# Mutating an antibody against a DUF2187 protein

The target is a small protein containing DUF2187, a domain of unknown function. The starting antibody Fv was modelled against a site made of strands, loops and a short helical stretch, where charged and hydrophobic side chains mingle.

Target sequence: MSEENREEKKKKFGFYHRKGEKIKVVFKDGKAVTGTLLWVPPYEVIIETEDGKELTIFKHAIKYVYVLD

Starting Fv: VH: EVQLVQSGGDLVQPGGSLRLSCAVSGFTFNKYAMTWVRQAPGRGLEWVSLIFLYGSTRYADSVKGRFTISRDNSKNTLYLQMNSLRVEDTAVYYCARFGDGKSYLNGLVYWGQGTLVTVSS VL: DIQMTQSPSALSASVGDRVTITCQASQDIDDELNWYQQKPGKAPKLLIYDASTLHTGVPSRFSGGGSGTDFTFTISSLQPEDIATYYCHQTYNPGPTFGQGTKVELK

Predicted structure:
């Protein structure tokens, strides 16, 4: 696989390709929330928690994100 | 084998109500988003509604406030409750599931057989 | 809502012709675009997902391309069984809308 082909495949592994996956969002204050990734608009991450609540999370509040199994 | 078996289509009068059902088998229902798509006679496909794993919902503007999508994970069944029906709601209604087992990705691979809803006097 | 606009609405072609259908999105949808074939009285059949990936069992004469807002669908050599209506469909956001369809007829 050429270096250019590897770069193109890396572009396809962006965060928005994780829609439908269970994720854990860790905030800059150390708190965390878990839910199903619904959509990633330009400035937000939108998840559905297991109790059926939809959360709009602003990206600048996020420290990092895990994809869970 | 994945199966989506639809029921509940009927002839109803304007202003009436109807509930469509989509019984599923061959996959773990509670791990998938589900959708309804309709097609008026001689017309194109129109997305109607989507429901996520834990009950979050989305609706096309043409049906908001009148239609309610729901799911019963214990019965492996998807529903569409249609109220205040109009002549323009006349269509074949399909339930469908995406190809990716964990997301609403990879297109709509599995479709129900379709059920006709006719709204007329 | 993201609006999907197909062109043309209908076309006539002969067996063996190259057929091209375009689809434009009202905003950038990356590669989250699918193509379906539908014959009268039948449920739609997925042909292509992620703009260019052929679904399992789909003949290689079908192909798709594009990203962002402009997408193409091509049948390299039209066969009689390809007479149908074709739809594009975006799954970028949780309001997954369809194009209006393109009817392909035999000349």
């Amino acid at each position: 696989m050429s270096e250019e082909n590897r770069e193109e495949k890396k572009k396809k592994f962006g965060f928005y390709h994780r829609k439908g996956e269970k994720i854990k969002v860790v905030f800059k204050d150390g708190k965390a929330v878990t839910g199903t990734l619904l959509w990633v608009p330009p400035y937000e991450v939108i998840i559905e928690t297991e109790d059926g609540k939809e959360l709009t999370i602003f990206k600048h509040a996020i420290k990092y994100v895990y994809v869970l199994d | 084998e994945v199966q989506l078996v639809q029921s509940g289509g009927d002839l109803v009068q304007p202003g009436g109500s109807l509930r469509l059902s989509c019984a599923v088998s061959g996959f773990t229902f509670n791990k998938y988003a589900m959708t309804w798509v309709r097609q008026a006679p001689g017309r194109g496909l129109e997305w109607v509604s989507l429901i996520f794993l834990y009950g979050s919902t989305r609706y096309a503007d043409s049906v908001k406030g009148r239609f309610t999508i729901s799911r019963d994970n214990s019965k492996n069944t998807l529903y569409l409750q249609m109220n205040s029906l109009r002549v323009e709601d006349t269509a074949v209604y399909y339930c469908a599931r995406f190809g990716d087992g964990k997301s609403y990705l990879n297109g709509l691979v599995y479709w129900g057989q379709g059920t006709l809803v006719t709204v007329s006097s | 809502d993201i609006q999907m606009t197909q062109s043309p609405s209908a076309l006539s072609a002969s067996v063996g012709d190259r057929v091209t259908i375009t689809c434009q999105a009202s905003q950038d949808i990356d590669d989250e675009l699918n193509w379906y074939q539908q014959k009268p009285g039948k449920a739609p059949k997925l042909l292509i997902y992620d703009a260019s990936t052929l679904h399992t069992g789909v003949p290689s004469r079908f192909s798709g391309g594009g990203s962002g807002t402009d997408f193409t669908f091509t049948i390299s050599s039209l066969q009689p069984e390809d007479i149908a209506t074709y739809y594009c469909h975006q799954t970028y956001n949780p309001g997954p809308t369809f194009g209006q369809g393109t009817k392909v007829e035999l000349k």

All structures and changes in binding described here were computed, and none was measured. Antibody residues carry H: or L: for the heavy or light chain and are numbered sequentially along each; unprefixed residues are the target's. Each candidate was compared with the parent sequence, the best design up to that point.

## H:Tyr54 to Val

Mutating H:Tyr54 to Val in CDR-H2 gave a predicted loss. The tyrosine had lain against Glu48 and Glu50, with its backbone hydrogen-bonded to Glu48. The valine candidate could not be placed reliably, so its contacts are uncertain.

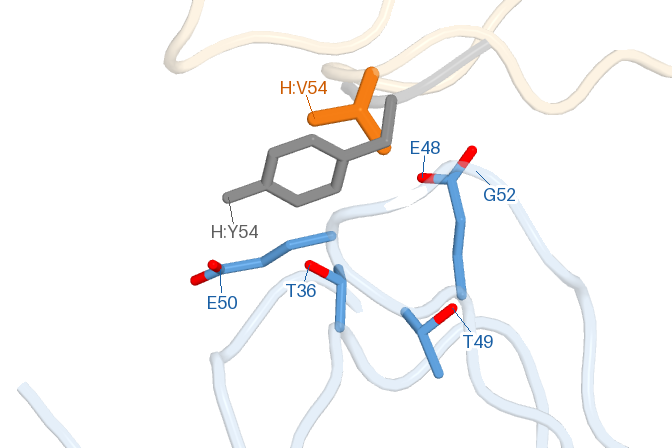
H:Tyr54 to Val near Glu48 and Glu50, overlaid on the parent's pose, with the old side chain gray, the new one orange and target residues blue. The close-ups each come from a single predicted structure, whose polar contacts are dashed; the description keeps to bonds found in a majority of the models.

## H:Phe52 to Leu, H:Ser56 to Ile, H:Ser103 to Ala

Changing H:Phe52 to Leu, H:Ser56 to Ile and H:Ser103 to Ala left computed binding about level. Leucine kept the Leu38 contact, and isoleucine spread across Gly52, Lys53 and Glu54. However, the serines' hydrogen bonds to Glu54 and the Lys19 backbone disappeared, perhaps offsetting the extra packing. The parent stayed.

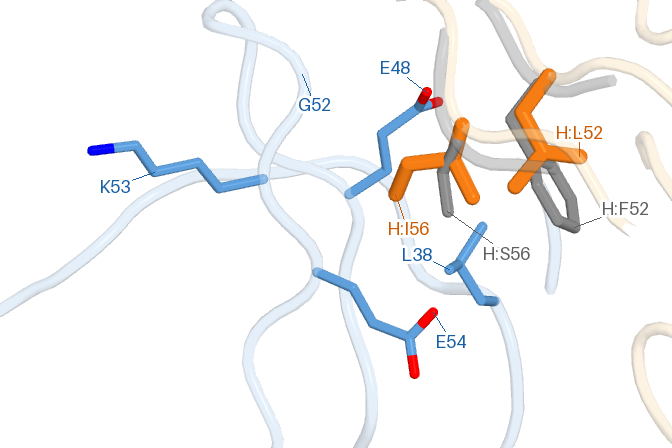
H:Phe52 to Leu and H:Ser56 to Ile beside Leu38, Glu48 and Glu54.

## L:Asp30 to Arg

With L:Asp30 mutated to Arg in CDR-L1, computed binding went up. Aspartate had hydrogen-bonded to Tyr16. In a shifted pose, arginine still leaned on that ring and also bonded to the Val40 backbone, a reach that probably helped. This candidate became the parent sequence.

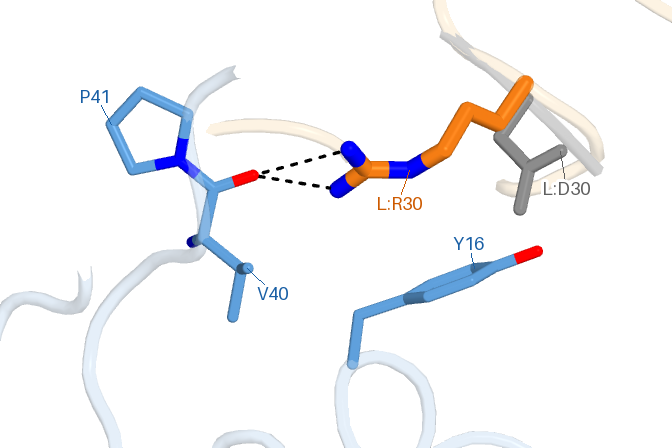
L:Asp30 to Arg with Tyr16 and Val40.

## H:Tyr110 to Ser, L:Tyr49 to Trp

Pairing H:Tyr110 to Ser with L:Tyr49 to Trp brought a predicted loss. Neither tyrosine had touched the target consistently. Tryptophan reached Arg6, but the pose moved and H:Ser56 lost a hydrogen bond to Glu48, so the cost may have been indirect. Both mutations were dropped.

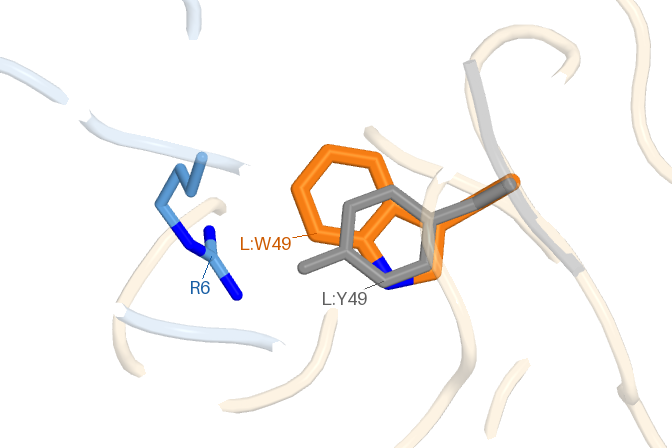
L:Tyr49 to Trp beside Arg6.

## H:Leu53 to Lys, H:Asp100 to Tyr

A predicted gain followed from H:Leu53 to Lys with H:Asp100 to Tyr. Lysine added a hydrogen bond to Thr36, which leucine had only rested against. In CDR-H3, tyrosine met Lys19, whereas aspartate had lacked a steady partner. The pose also shifted, bringing L:Tyr49 to Glu7 and L:Ser52 to Lys12, so the gain had several possible sources. Both mutations were carried forward.

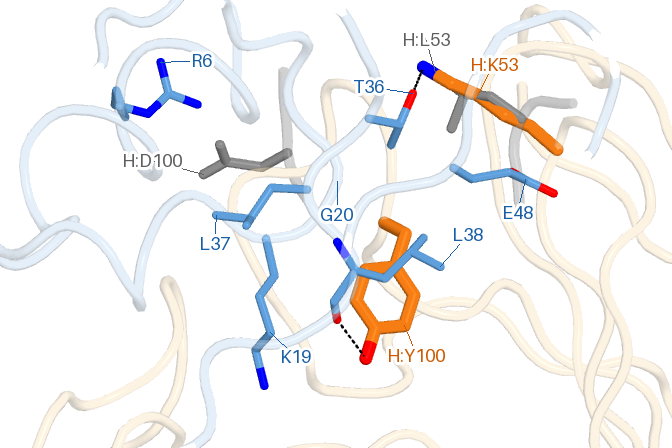
H:Leu53 to Lys and H:Asp100 to Tyr near Thr36 and Lys19.

## H:Ser56 to Leu, H:Tyr104 to Trp, H:Leu105 to Gly

Computed binding rose with H:Ser56 to Leu, H:Tyr104 to Trp and H:Leu105 to Gly. The new leucine traded serine's side-chain hydrogen bonds for packing against Glu48 and Glu54. H:Tyr104 had by then been lying against Glu4, Glu7 and Glu8; tryptophan instead settled against Lys19 and Leu38, hydrogen-bonding to both backbones.

H:105 made little contact either way, though glycine may have given the loop room. No mutation could be credited alone, and all three entered the parent sequence.

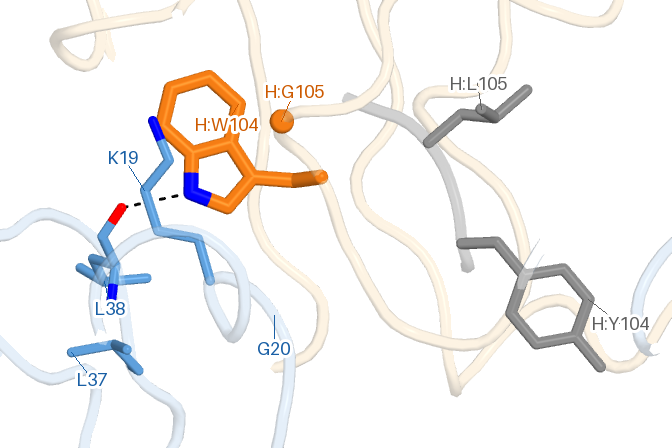
H:Tyr104 to Trp and H:Leu105 to Gly beside Lys19 and Leu38.

## H:Lys53 to Pro, H:Leu56 to Ser

Combining H:Lys53 to Pro with H:Leu56 to Ser lowered computed binding. Proline gave up the Thr36 bond and only grazed Glu48, while serine lost leucine's contact with Glu54. Thinner packing or a constrained backbone could explain the result. Neither was kept.

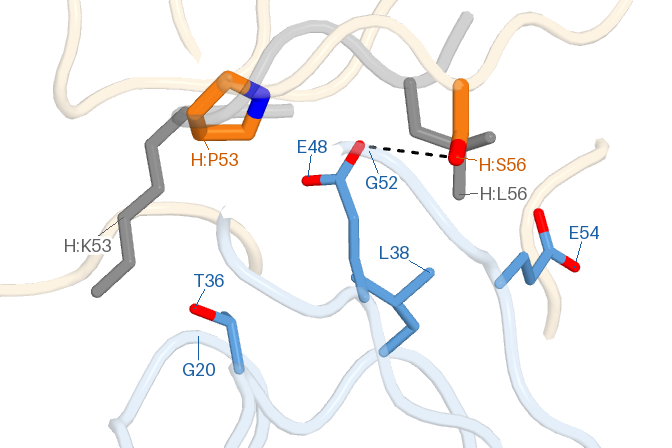
H:Lys53 to Pro and H:Leu56 to Ser near Thr36, Glu48 and Glu54.

## H:Tyr54 to Lys, L:Glu32 to Phe

The candidate carrying H:Tyr54 to Lys and L:Glu32 to Phe was set aside after a predicted loss. Lysine formed a salt bridge with Glu50, but phenylalanine removed the one from L:Glu32 to Lys19. Next door, L:Arg30 lost its Val40 bond and L:Asp31 its hold on Tyr16. The new charge pair apparently could not compensate.

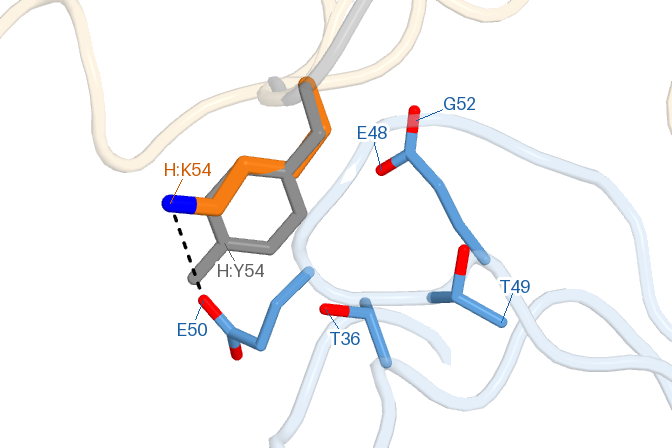
H:Tyr54 to Lys beside Glu48 and Glu50.

## L:Glu32 to Gln

Mutating L:Glu32 to Gln made little difference to computed binding, and the parent stayed. Glutamine remained against Tyr16 and replaced the Lys19 salt bridge with a hydrogen bond, suggesting that a neutral polar partner sufficed.

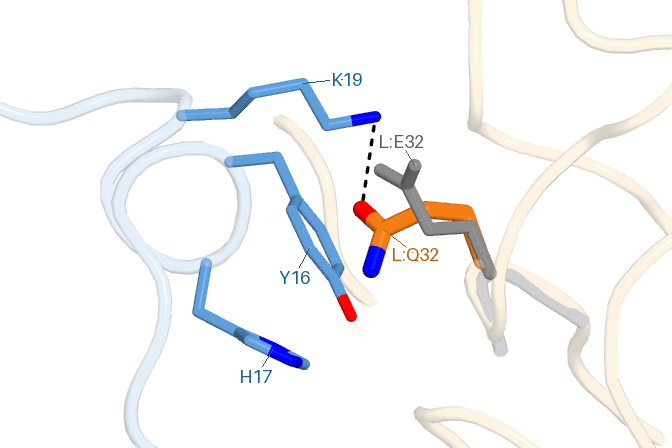
L:Glu32 to Gln with Tyr16 and Lys19.

## H:Tyr54 to Thr

H:Tyr54 to Thr sent computed binding sharply down and was discarded. Threonine bonded to Thr36 instead of contacting Glu48 and Glu50, and the backbones of H:Gly55 and H:Leu56 also released Glu48. Like valine, threonine is short and branched near the backbone; tyrosine's broad ring probably helped seat the whole loop.

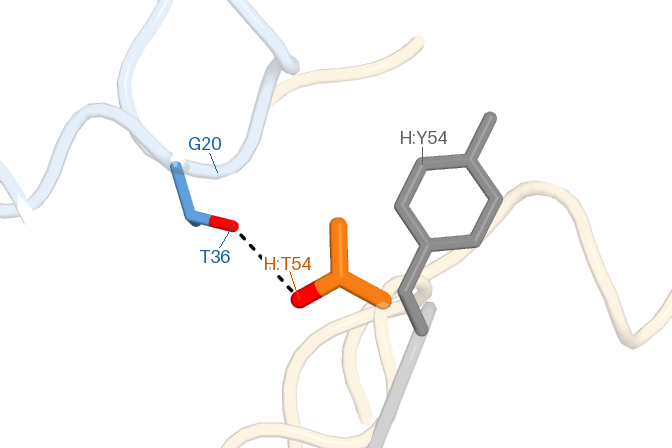
H:Tyr54 to Thr near Gly20 and Thr36.

## H:Tyr100 to Asp

Reverting H:Tyr100 to Asp left computed binding essentially unchanged, so tyrosine stayed. Its ring, now against Glu4 and Glu7, gave way to an aspartate with no lasting contact, and the salt bridge from H:Arg97 to Glu4 vanished. These helix contacts seemed dispensable.

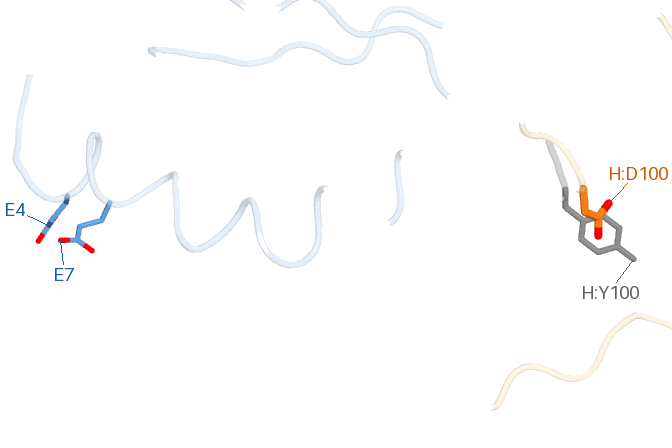
H:Tyr100 to Asp near Glu4 and Glu7.

## L:Arg30 to Trp

A large predicted loss ruled out L:Arg30 to Trp. Tryptophan lay against Phe13 and Tyr16 but lacked arginine's bond to the Val40 backbone. Aspartate had lacked it too, which suggests that this position needed a long, flexible donor more than aromatic bulk.

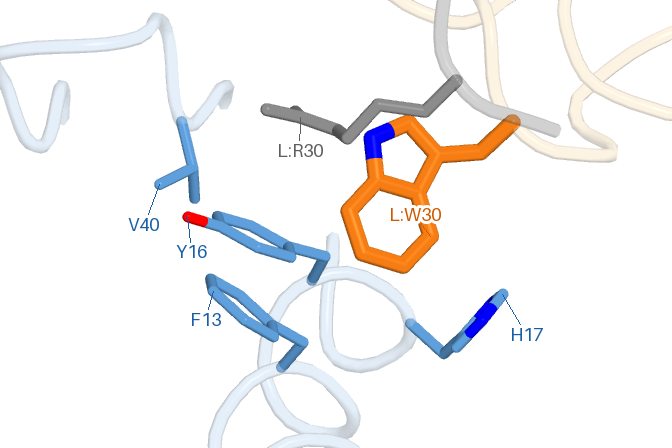
L:Arg30 to Trp among Phe13, Tyr16 and Val40.

## L:Asp31 to Gln, L:Glu32 to Met

With L:Asp31 to Gln and L:Glu32 to Met, computed binding fell steeply, and the parent stood. Aspartate had formed a salt bridge with Lys12 and hydrogen bonds with Tyr16 and His17; glutamine merely brushed the target. Methionine kept the Tyr16 contact but lost Lys19. Removing both acids probably left this basic patch poorly matched.

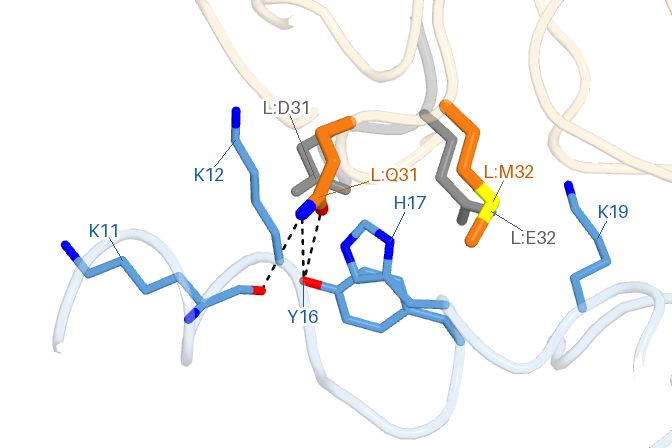
L:Asp31 to Gln and L:Glu32 to Met near Lys12, Tyr16, His17 and Lys19.

## H:Tyr54 to Lys, L:Glu32 to Met, L:Asn93 to Tyr

Together, H:Tyr54 to Lys, L:Glu32 to Met and L:Asn93 to Tyr produced a large predicted loss and were dropped. Lysine again paired with Glu50, and the CDR-L3 tyrosine met Trp39 as asparagine had. Methionine touched Lys19 without a salt bridge, while CDR-L1 lost bonds to Val40 and Tyr16. The cost could not be assigned to one mutation.

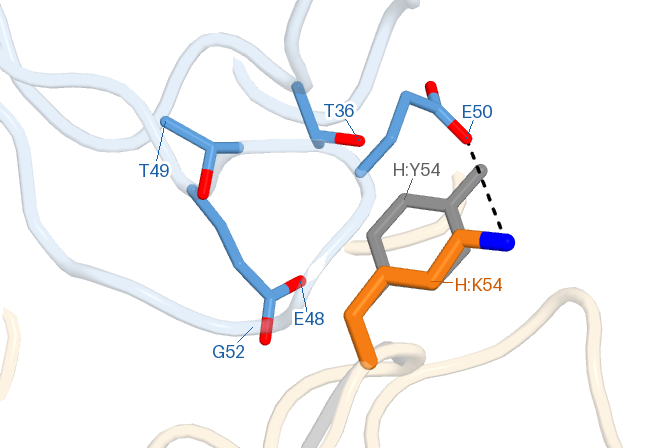
H:Tyr54 to Lys with Glu48 and Glu50.

## L:Tyr49 to Gly

Computed binding held roughly steady when framework residue L:Tyr49 was mutated to Gly. Its hydrogen bond and packing with Glu7 disappeared, as did nearby CDR-L2 contacts with Lys10, again suggesting that this helix contributed little. The parent was retained.

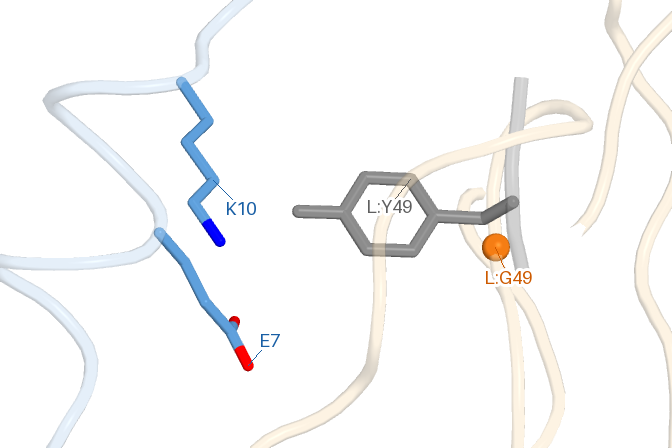
L:Tyr49 to Gly near Glu7 and Lys10.

## H:Tyr100 to Asp, H:Trp104 to Tyr, L:Glu32 to Gly

The combination of H:Tyr100 to Asp, H:Trp104 to Tyr and L:Glu32 to Gly lowered computed binding and was not kept. Tyrosine at H:104 still met Lys19 but lost Leu38, and glycine abandoned Tyr16 and Lys19. Because the H:100 reversion had been neutral alone, one or both of the others probably caused the loss.

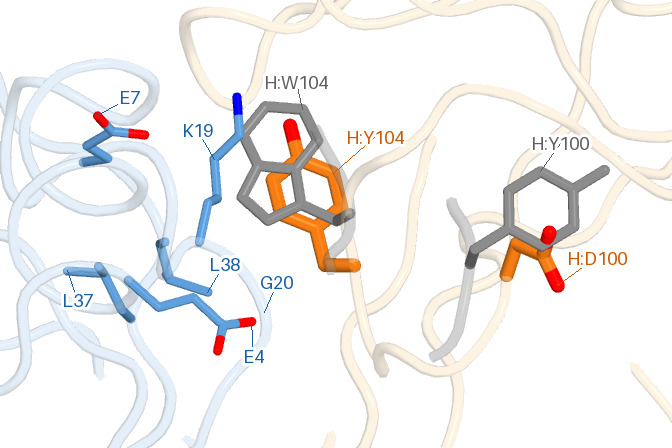
H:Tyr100 to Asp and H:Trp104 to Tyr near Glu4, Glu7, Lys19 and Leu38.

## H:Lys53 to Thr

H:Lys53 to Thr gave neither a clear predicted gain nor a loss, and lysine stayed. Threonine hydrogen-bonded to Glu48 instead of Thr36, so either polar contact seemed to serve.

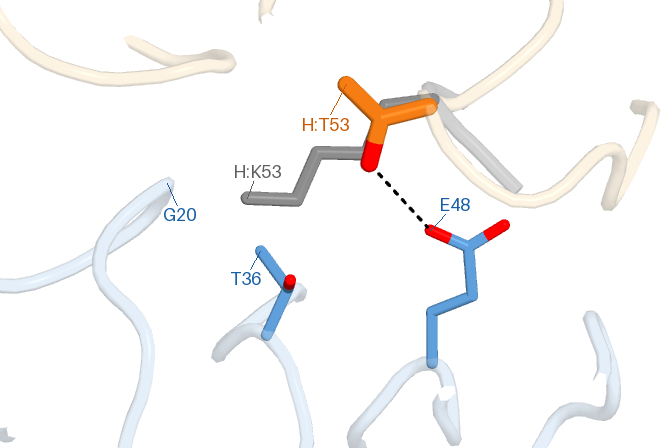
H:Lys53 to Thr near Thr36 and Glu48.

## The resulting design

The best design carried L:Arg30, H:Lys53, H:Leu56, H:Tyr100, H:Trp104 and H:Gly105. Its computed binding was far above that of the starting Fv, although the modelled interface was only moderately certain.

Final Fv: VH: EVQLVQSGGDLVQPGGSLRLSCAVSGFTFNKYAMTWVRQAPGRGLEWVSLIFKYGLTRYADSVKGRFTISRDNSKNTLYLQMNSLRVEDTAVYYCARFGYGKSWGNGLVYWGQGTLVTVSS VL: DIQMTQSPSALSASVGDRVTITCQASQDIRDELNWYQQKPGKAPKLLIYDASTLHTGVPSRFSGGGSGTDFTFTISSLQPEDIATYYCHQTYNPGPTFGQGTKVELK

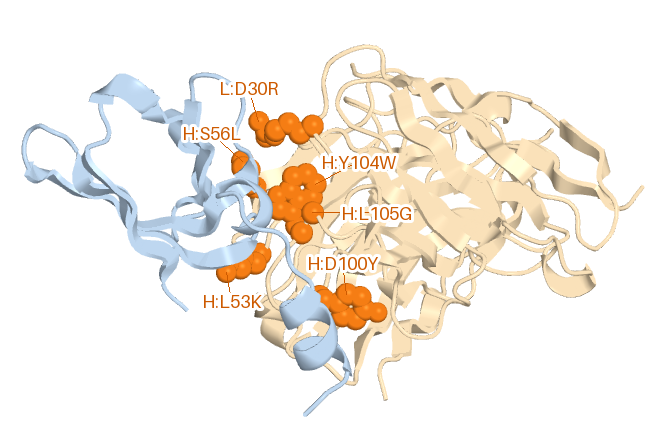
The final complex, with the target pale blue, the antibody pale orange and the mutated side chains as orange spheres.

## What this target wants from a binder

The predictions favored tyrosine at H:54, against Glu48 and Glu50, with the CDR-H2 backbone bonded to Glu48. In CDR-L1 they favored arginine at L:30 reaching the Val40 backbone, and a polar partner for Lys19 at L:32, either glutamate or glutamine. Aspartate at L:31 suited Lys12, Tyr16 and His17, though it was never mutated alone.

Tryptophan at H:104, spanning Lys19 and Leu38, was favored as part of a group with glycine at H:105 and leucine at H:56. H:53 accepted lysine or threonine, while the helix contacts of H:100 and L:49 could each be removed at little predicted cost.

The predictions argued against short, branched residues at H:54, tryptophan at L:30, and removing both CDR-L1 acids together. Every candidate with a nonpolar residue or glycine at L:32 also showed a predicted loss, though always alongside other mutations.